Reading an arginine-rich helical surface: a minibinder against an OsmC family peroxiredoxin

Arg72 was the most distinctive residue of this site. It sat on a helix of the target, long and positively charged, and four binder residues reached it at once. The target was an OsmC family peroxiredoxin from Bacillaceae, and the sequence used may be one domain of it. Nothing here was measured in a laboratory: the structures and the effects on binding were all computational predictions.

Target sequence: MLIASAAACYTSVLVSMIESRDLPVVDVAVDSEGLTSDDEFKIIHHPRIVLSEKATEKQIQSANRICAAADRGCTVANLLKKADVKIEVQGEIFTK

The binder was a minibinder of 81 residues, a small helical protein.

Starting binder sequence: DSEMVLLLLRLTARDLKKDGEHEVAKLMRKVARRGRRVLKKNGSITMTDAAVLIFNVFEDDPKAFDKAMNKFIELQHKMFN

Here is the predicted structure of the unmutated complex.
Amino acid sequence: MLIASAAACYTSVLVSMIESRDLPVVDVAVDSEGLTSDDEFKIIHHPRIVLSEKATEKQIQSANRICAAADRGCTVANLLKKADVKIEVQGEIFTK
Amino acid sequence: DSEMVLLLLRLTARDLKKDGEHEVAKLMRKVARRGRRVLKKNGSITMTDAAVLIFNVFEDDPKAFDKAMNKFIELQHKMFN
């Protein structure tokens, strides 16, 4: 329902930011989950960015910043937050 | 609508200046100029494009990024009401 829309929006922004920085990406995947408890609704995004072994420390740091920044650039997320939905990002950066 | 996206970027810079954030506002005007160029080159500019531009200009200054992005989001909400 709304989780799929939030995940699609987050992923689109995430990929666009990765591309804008020319990061040496091997793979990108996002798994998102919705949690409901006592009138609270939370969405957690689990982005996984796999970079080339050639990735510099600066590029790895940029990938980490992108994980959080992509949520801020997601219009669906911003509307959900106005409706008191909590959104977390638990990103992981790997090298291969 | 591409012109609405560009308007949001310009209004963000204006409101940051009104808030006394003169250096952040100056950089946001740079973002707005880059946004016009994206429109000319690609034929359109989206809200995602705008967010990417803000991130690229402010990536190394998290406090300025937060100020710019918070104002952009605030104005976005006003536009949908």

The site was made of helices and had two characters. One part was greasy or small: Val13, Met17, Ile66, Ala69 and Gly73. The other was positively charged: Arg21, Arg65 and Arg72. The binder met it with helix 3, the loop after it, and helix 4. On helix 3, binder Phe55 lay against target Met17, Arg65, Ile66 and Ala69, while binder Asn56 hydrogen-bonded to target Ser20 and Arg21. In the loop, binder Glu59 and Asp60 faced target Arg21 and Arg65. On helix 4, binder Phe65, Asp66, Met69 and Asn70 gathered around target Arg72. Each design below was compared with the baseline, meaning the best design so far.

The first design carried the mutations Glu59Thr and Asp66Glu. In the baseline, loop residue Glu59 formed salt bridges with target Arg21 and Arg65, packed on both, and hydrogen-bonded to target Ser62. Asp66, on helix 4, formed a salt bridge with target Arg72. The pair was predicted to bind worse, so the baseline stayed. Glu66 kept the salt bridge to Arg72, but Thr59 made only faint contact with the two arginines. A likely reason is that threonine, short and uncharged, could not replace what glutamate had offered them.

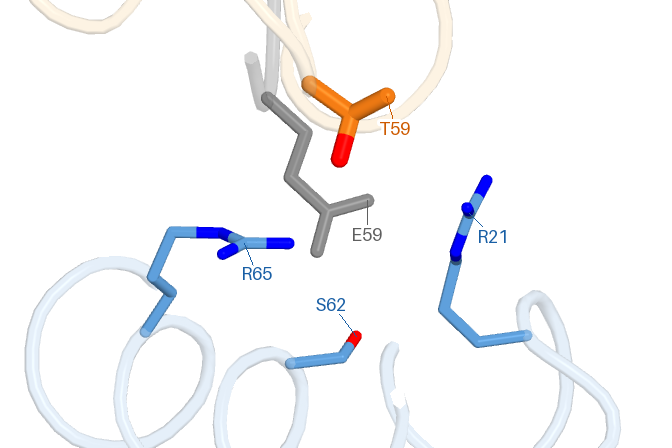
Close-up of Glu59Thr, with the old side chain in gray, the new one in orange and target residues Arg21, Ser62 and Arg65 in blue. Each close-up shows one of several predicted models, with close polar atoms joined by dashes; the text counts only contacts that most of the models share.

The second design combined Gln76Glu and His77Phe, both near the end of helix 4. Gln76 had only slight contact with target Thr75 and Asn78. The side chain of His77 hydrogen-bonded to the backbone of target Asn78 and packed on target Leu79 and Lys82. Together the mutations were predicted to be tolerated, with binding about the same, and the baseline was kept. Glu76 touched the target as lightly as before. Phe77 lost the hydrogen bond but still packed on Leu79 and Lys82, which may be why little changed.

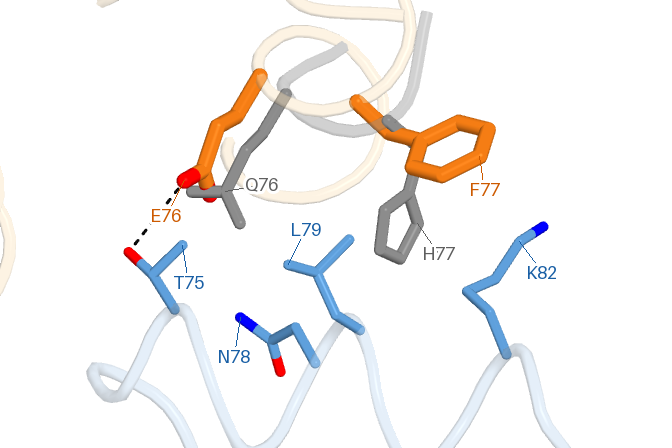
Close-up of Gln76Glu and His77Phe beside target residues Thr75, Asn78, Leu79 and Lys82.

The third design brought Phe65Leu and Asn70His, both on helix 4. Phe65 packed on target Ala69 and Arg72, and Asn70 hydrogen-bonded to Arg72. This design was predicted to bind far worse, and neither mutation was kept. The model gave no trustworthy placement for the new side chains, so there were no new contacts to read. Leucine is smaller than phenylalanine and has no aromatic ring, which may have mattered, but the two changes could not be separated.

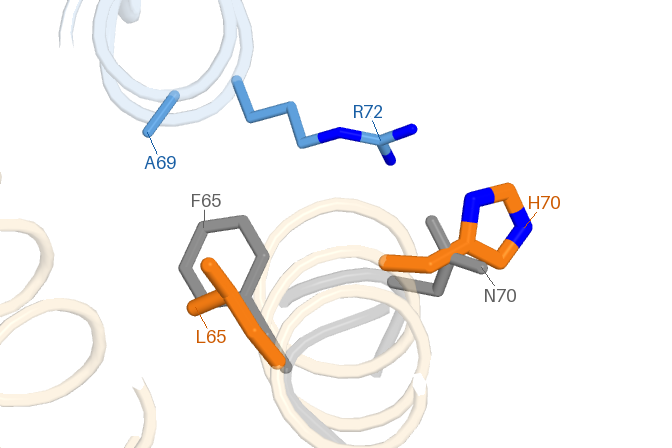
Close-up of Phe65Leu and Asn70His beside target residues Ala69 and Arg72.

The fourth design paired Thr48Ile on helix 3 with Asn70Asp on helix 4. Thr48 packed on target Val13, and Asn70 again held target Arg72 by a hydrogen bond. The combination was predicted to be advantageous, and both mutations were carried into a new baseline. Ile48 still packed on Val13, now with a greasier side chain, and Asp70 formed a salt bridge with Arg72. Negative charge facing positive charge probably helped, though the design did not show how much each mutation contributed.

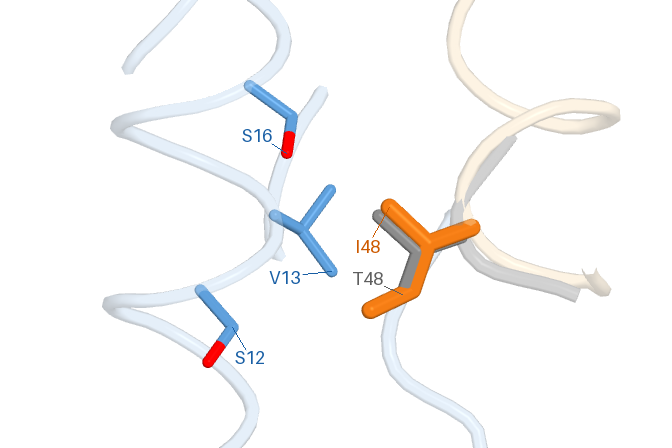
Close-up of Thr48Ile beside target residues Ser12, Val13 and Ser16.

The fifth design changed two neighbors of target Arg21 with Asn56Tyr and Glu59Gln. Asn56, on helix 3, hydrogen-bonded to target Ser20 and Arg21, with a further hydrogen bond from its backbone to Arg21, and packed on Arg21. Glu59 had a salt bridge with Arg21, packing on Arg21 and Arg65, and a hydrogen bond to Ser62. The result was predicted to be strongly damaging, and the baseline stood. No reliable position was modelled for either new side chain. Tyrosine is much bulkier than asparagine and glutamine lacks glutamate's charge; either difference could have contributed.

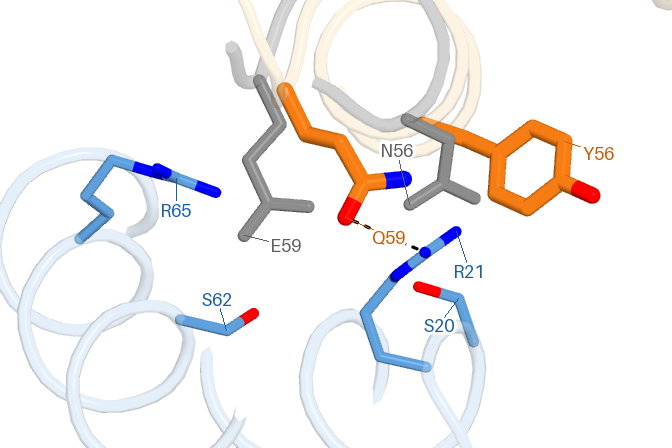
Close-up of Asn56Tyr and Glu59Gln beside target residues Ser20, Arg21, Ser62 and Arg65.

The sixth design held Val52His and Asp70Phe. Val52, on helix 3, packed on target Ser16 and Met17, while Asp70 supplied the salt bridge to target Arg72 gained two designs earlier. Binding was predicted to be far worse, so both baseline residues remained. The modelled interface was too uncertain to show what His52 or Phe70 touched. Phenylalanine has no charge to offer an arginine, and histidine is larger and more polar than valine, so either swap could plausibly have hurt.

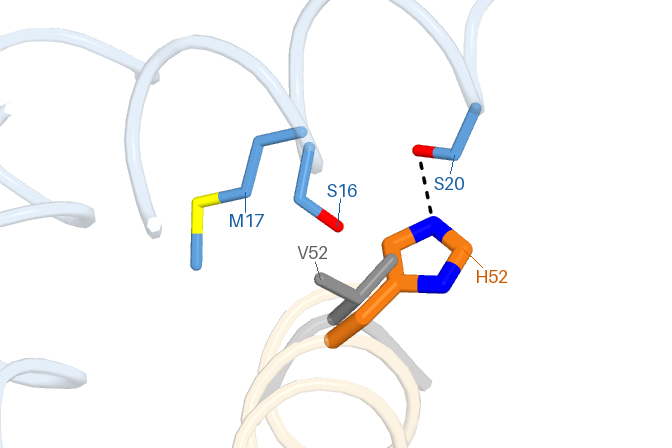
Close-up of Val52His beside target residues Ser16, Met17 and Ser20.

The seventh design joined Glu59Val in the loop with Met69Glu on helix 4. Glu59 had the contacts with target Arg21, Ser62 and Arg65 already described, and Met69 packed on target Arg72. The design was predicted to bind worse and was set aside. Val59 kept only a hydrogen bond from its backbone to Arg65, and Glu69 had slight contact with Arg72 and Gly73. Nearby, binder Phe55 gained packing on Arg21, but Asn56 lost its packing and backbone hydrogen bond there, and Asp60 lost its salt bridge with Arg65. Valine's small, nonpolar side chain probably could not make up for glutamate's polar contacts.

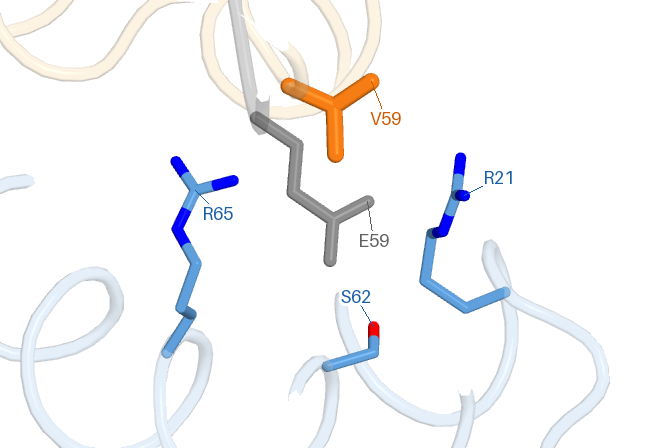
Close-up of Glu59Val beside target residues Arg21, Ser62 and Arg65.

The eighth design tested Asn56Gln with Glu59Leu. The first replaced the binder residue hydrogen-bonded to target Ser20 and Arg21, and the second replaced the one bridging target Arg21, Ser62 and Arg65. The prediction was far worse binding, and the baseline was unchanged. Gln56 packed on Ser20 but made none of asparagine's hydrogen bonds. Leu59 packed on Arg21, and its backbone hydrogen-bonded to Arg65. Phe55 gained packing on Arg21, while Asp60 lost its salt bridge with Arg65. The loss of polar contacts is a reasonable explanation for the pair, but not for either mutation alone.

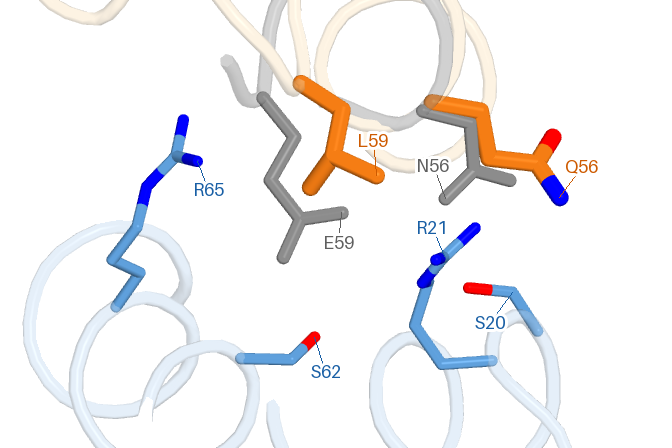
Close-up of Asn56Gln and Glu59Leu beside target residues Ser20, Arg21, Ser62 and Arg65.

The ninth design contained Val52Tyr and Met69Lys. Val52 packed on target Ser16 and Met17, and Met69 on target Arg72. This pair, too, was predicted to be strongly damaging, and it was not kept. The model could not place either new residue with assurance. One plausible problem was Lys69, a positive charge introduced near a positive arginine; tyrosine's much greater size at position 52 was another.

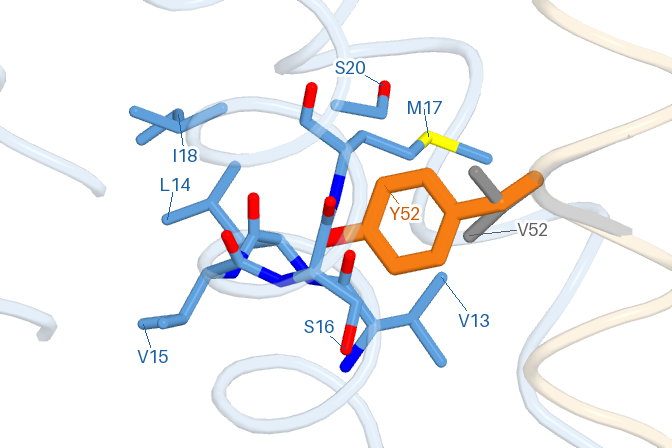
Close-up of Val52Tyr, with the variant laid onto the earlier design's pose, near target residues Ser16, Met17 and Ser20.

The tenth design made the mutations Ala51Thr on helix 3 and Asp66Tyr on helix 4. Ala51 packed on target Gly73, and Asp66 formed its salt bridge with target Arg72. The design was predicted to bind worse, leaving the baseline in place. Thr51 still packed on Gly73. Tyr66 packed on Arg72 but, being uncharged, could not form the salt bridge, and that may have been part of the cost. Around them, Phe55 gained packing on Arg21 and Ile73 on Arg72, while Phe65 lost packing on Arg72 and Asn56 lost its backbone hydrogen bond to, and packing on, Arg21.

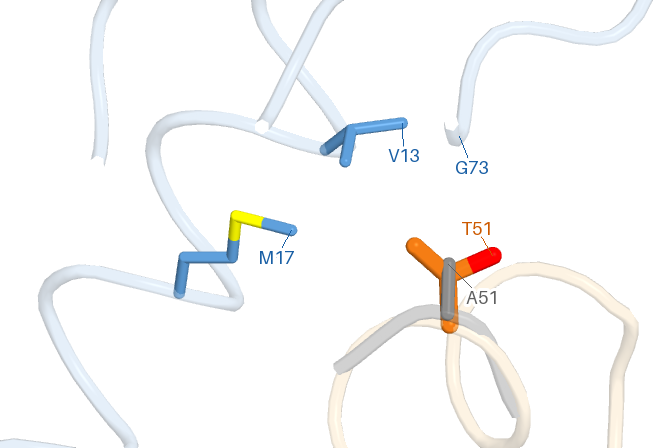
Close-up of Ala51Thr beside target residues Val13, Met17 and Gly73.

The eleventh design turned to residues away from the target: Val5Ile on helix 1 and Phe72His on helix 4. Neither original residue held a steady contact with the target. The two together were predicted to be advantageous, and both entered the baseline. Ile5 and His72 made no steady target contact either, so the contacts do not explain the gain.

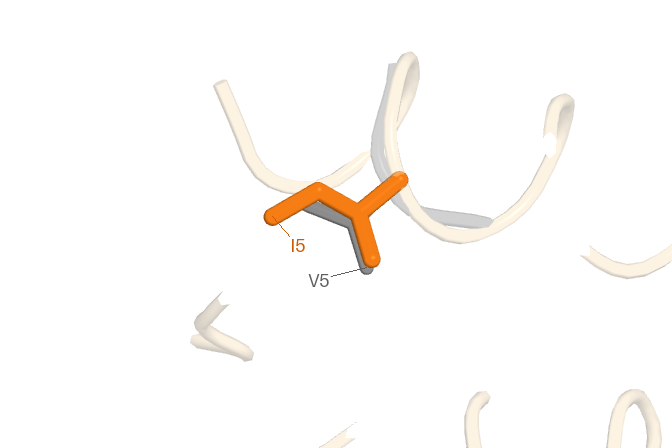
Close-up of Val5Ile, with no target residue close enough to be drawn.

The twelfth design replaced two aromatic residues through Phe55His and Phe65Met. Phe55 packed on target Met17, Arg65, Ile66 and Ala69, and Phe65 on target Ala69 and Arg72. Binding was predicted to be far worse, and both phenylalanines stayed in the baseline. His55 still packed on Met17, Ile66 and Ala69 and gained a hydrogen bond to Arg21, but Met65 had no steady contact with the target. Glu59 also lost its hydrogen bond to Ser62, and Asp60 its salt bridge with Arg65. The lost contacts at position 65 probably mattered, as may have histidine's greater polarity in a greasy spot.

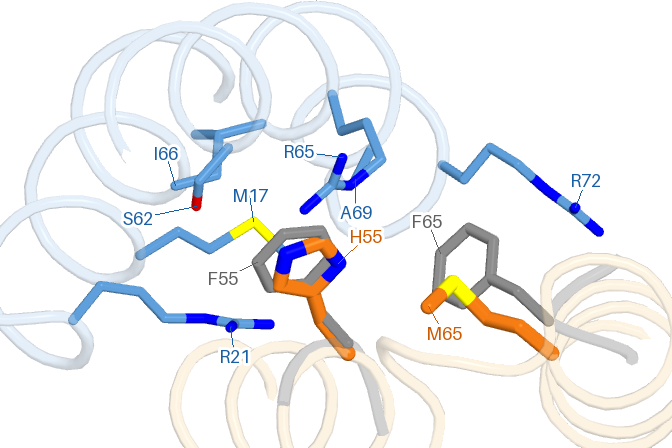
Close-up of Phe55His and Phe65Met beside target residues Met17, Arg21, Arg65, Ile66, Ala69 and Arg72.

The thirteenth design altered both acidic loop residues, with Glu59Lys and Asp60Gly. In the baseline, Glu59 formed salt bridges with target Arg21 and Arg65, packed on Arg65, and hydrogen-bonded to target Ser62; Asp60 formed a salt bridge with Arg65. The mutations were predicted to bind worse, and neither was adopted. Lys59 placed a positive charge close to the positive Arg21, a likely source of repulsion, and Gly60 had no steady target contact. Phe55 gained packing on Arg21, where Asn56 lost its packing and backbone hydrogen bond.

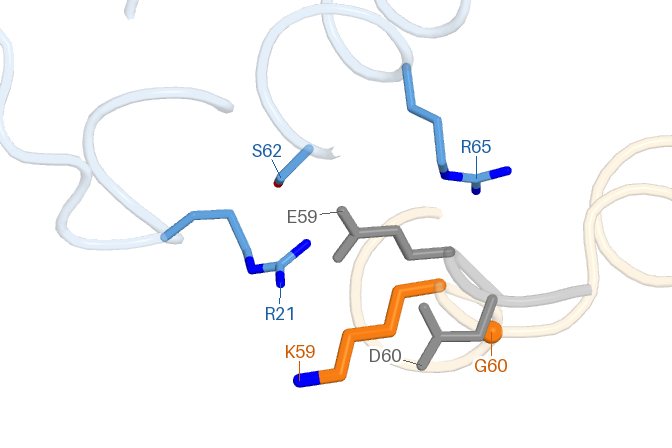
Close-up of Glu59Lys and Asp60Gly beside target residues Arg21, Ser62 and Arg65.

The fourteenth design combined Ala51Arg and Phe55Ile on helix 3. Ala51 packed on target Gly73, and Phe55 covered target Met17, Arg65, Ile66 and Ala69. This was predicted to be strongly damaging, and the baseline did not move. No dependable contacts were modelled for the new residues. Arginine is far larger than alanine and isoleucine lacks an aromatic ring, so both changes are suspects.

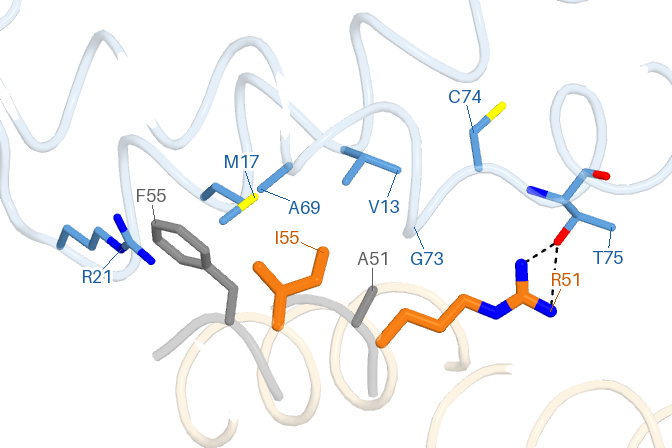
Close-up of Ala51Arg and Phe55Ile beside target residues Met17, Arg21, Ala69 and Gly73.

The fifteenth design joined Met47Asp on helix 3 with Asp66Glu on helix 4. Met47 packed on target Thr75, and Asp66 formed its salt bridge with target Arg72. The design was predicted to bind worse and was not carried forward. Yet Asp47 still packed on Thr75, and Glu66 still formed a salt bridge with Arg72. The listed contacts therefore do not account for the loss.

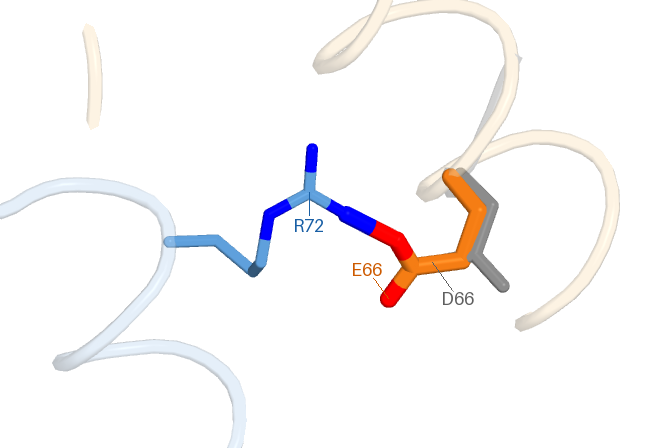
Close-up of Asp66Glu beside target residue Arg72.

The sixteenth design contained Met28Tyr on helix 2 and Glu59Tyr in the loop. Met28 had no steady target contact, whereas Glu59 held target Arg21, Ser62 and Arg65 as before. The pair was predicted to bind better, and both mutations were adopted. Tyr28 still made no steady target contact. Tyr59 packed on Arg21 and Arg65, hydrogen-bonded to Ser62, and formed another hydrogen bond from its backbone to Arg65. Phe55 shifted its packing from Arg65 to Arg21, and Asn56 lost its packing and backbone hydrogen bond at Arg21. Tyrosine's large aromatic ring and polar hydroxyl may have made up for the lost charge, although a contribution from Tyr28 cannot be excluded.

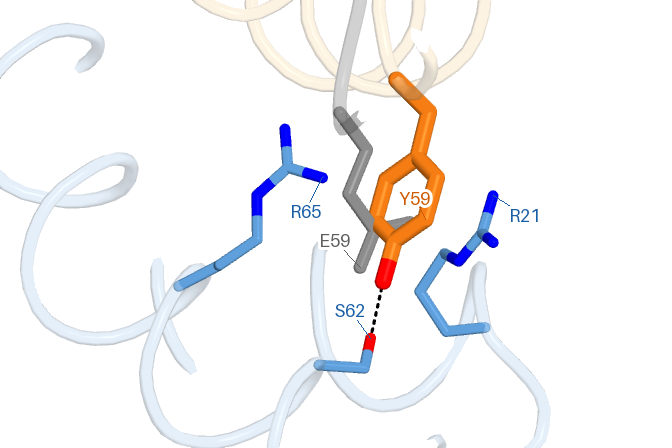
Close-up of Glu59Tyr beside target residues Arg21, Ser62 and Arg65.

This sixteenth design was the overall best, and it was predicted to bind far better than the start. It differed by Val5Ile, Met28Tyr, Thr48Ile, Glu59Tyr, Asn70Asp and Phe72His.

Best binder sequence: DSEMILLLLRLTARDLKKDGEHEVAKLYRKVARRGRRVLKKNGSITMIDAAVLIFNVFYDDPKAFDKAMDKHIELQHKMFN

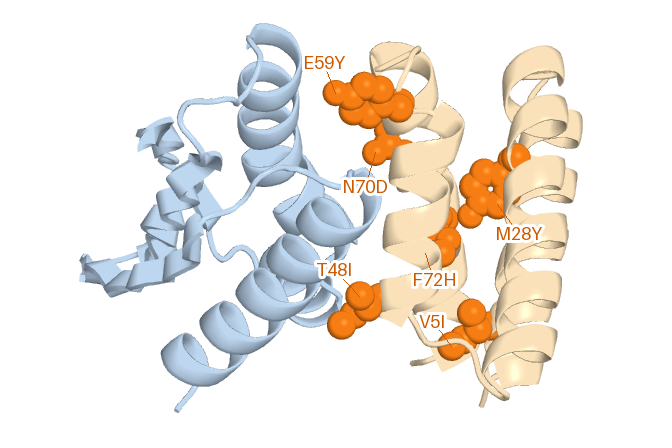
The whole complex, with the target in pale blue, the binder in pale orange and the side chains that differ from the start as orange spheres.

Taken together, the predictions favored a binder that matched both characters of the site. Against the greasy part, they favored keeping phenylalanine at binder positions 55 and 65, valine at 52, and a small alanine at 51 facing target Gly73. Isoleucine at 48, beside target Val13, belonged to a design that improved. Around target Arg72, they favored aspartate at 66 and 70, with methionine kept at 69. Near target Ser20 and Arg21, they favored asparagine at 56, since designs with glutamine or tyrosine there fared far worse.

Position 59 taught the subtlest lesson. Designs with threonine, glutamine, valine, leucine or lysine there all lost ground, while the one with tyrosine gained. The predictions thus favored a side chain that could both pack on target Arg21 and Arg65 and hydrogen-bond to target Ser62, and negative charge was not the only way to serve those arginines. The things to avoid were positive charge near the arginines, bulk or added polarity at position 52, and the loss of either phenylalanine. Since every design changed two residues at once, these lessons remain inferences about positions, not proven effects of single mutations.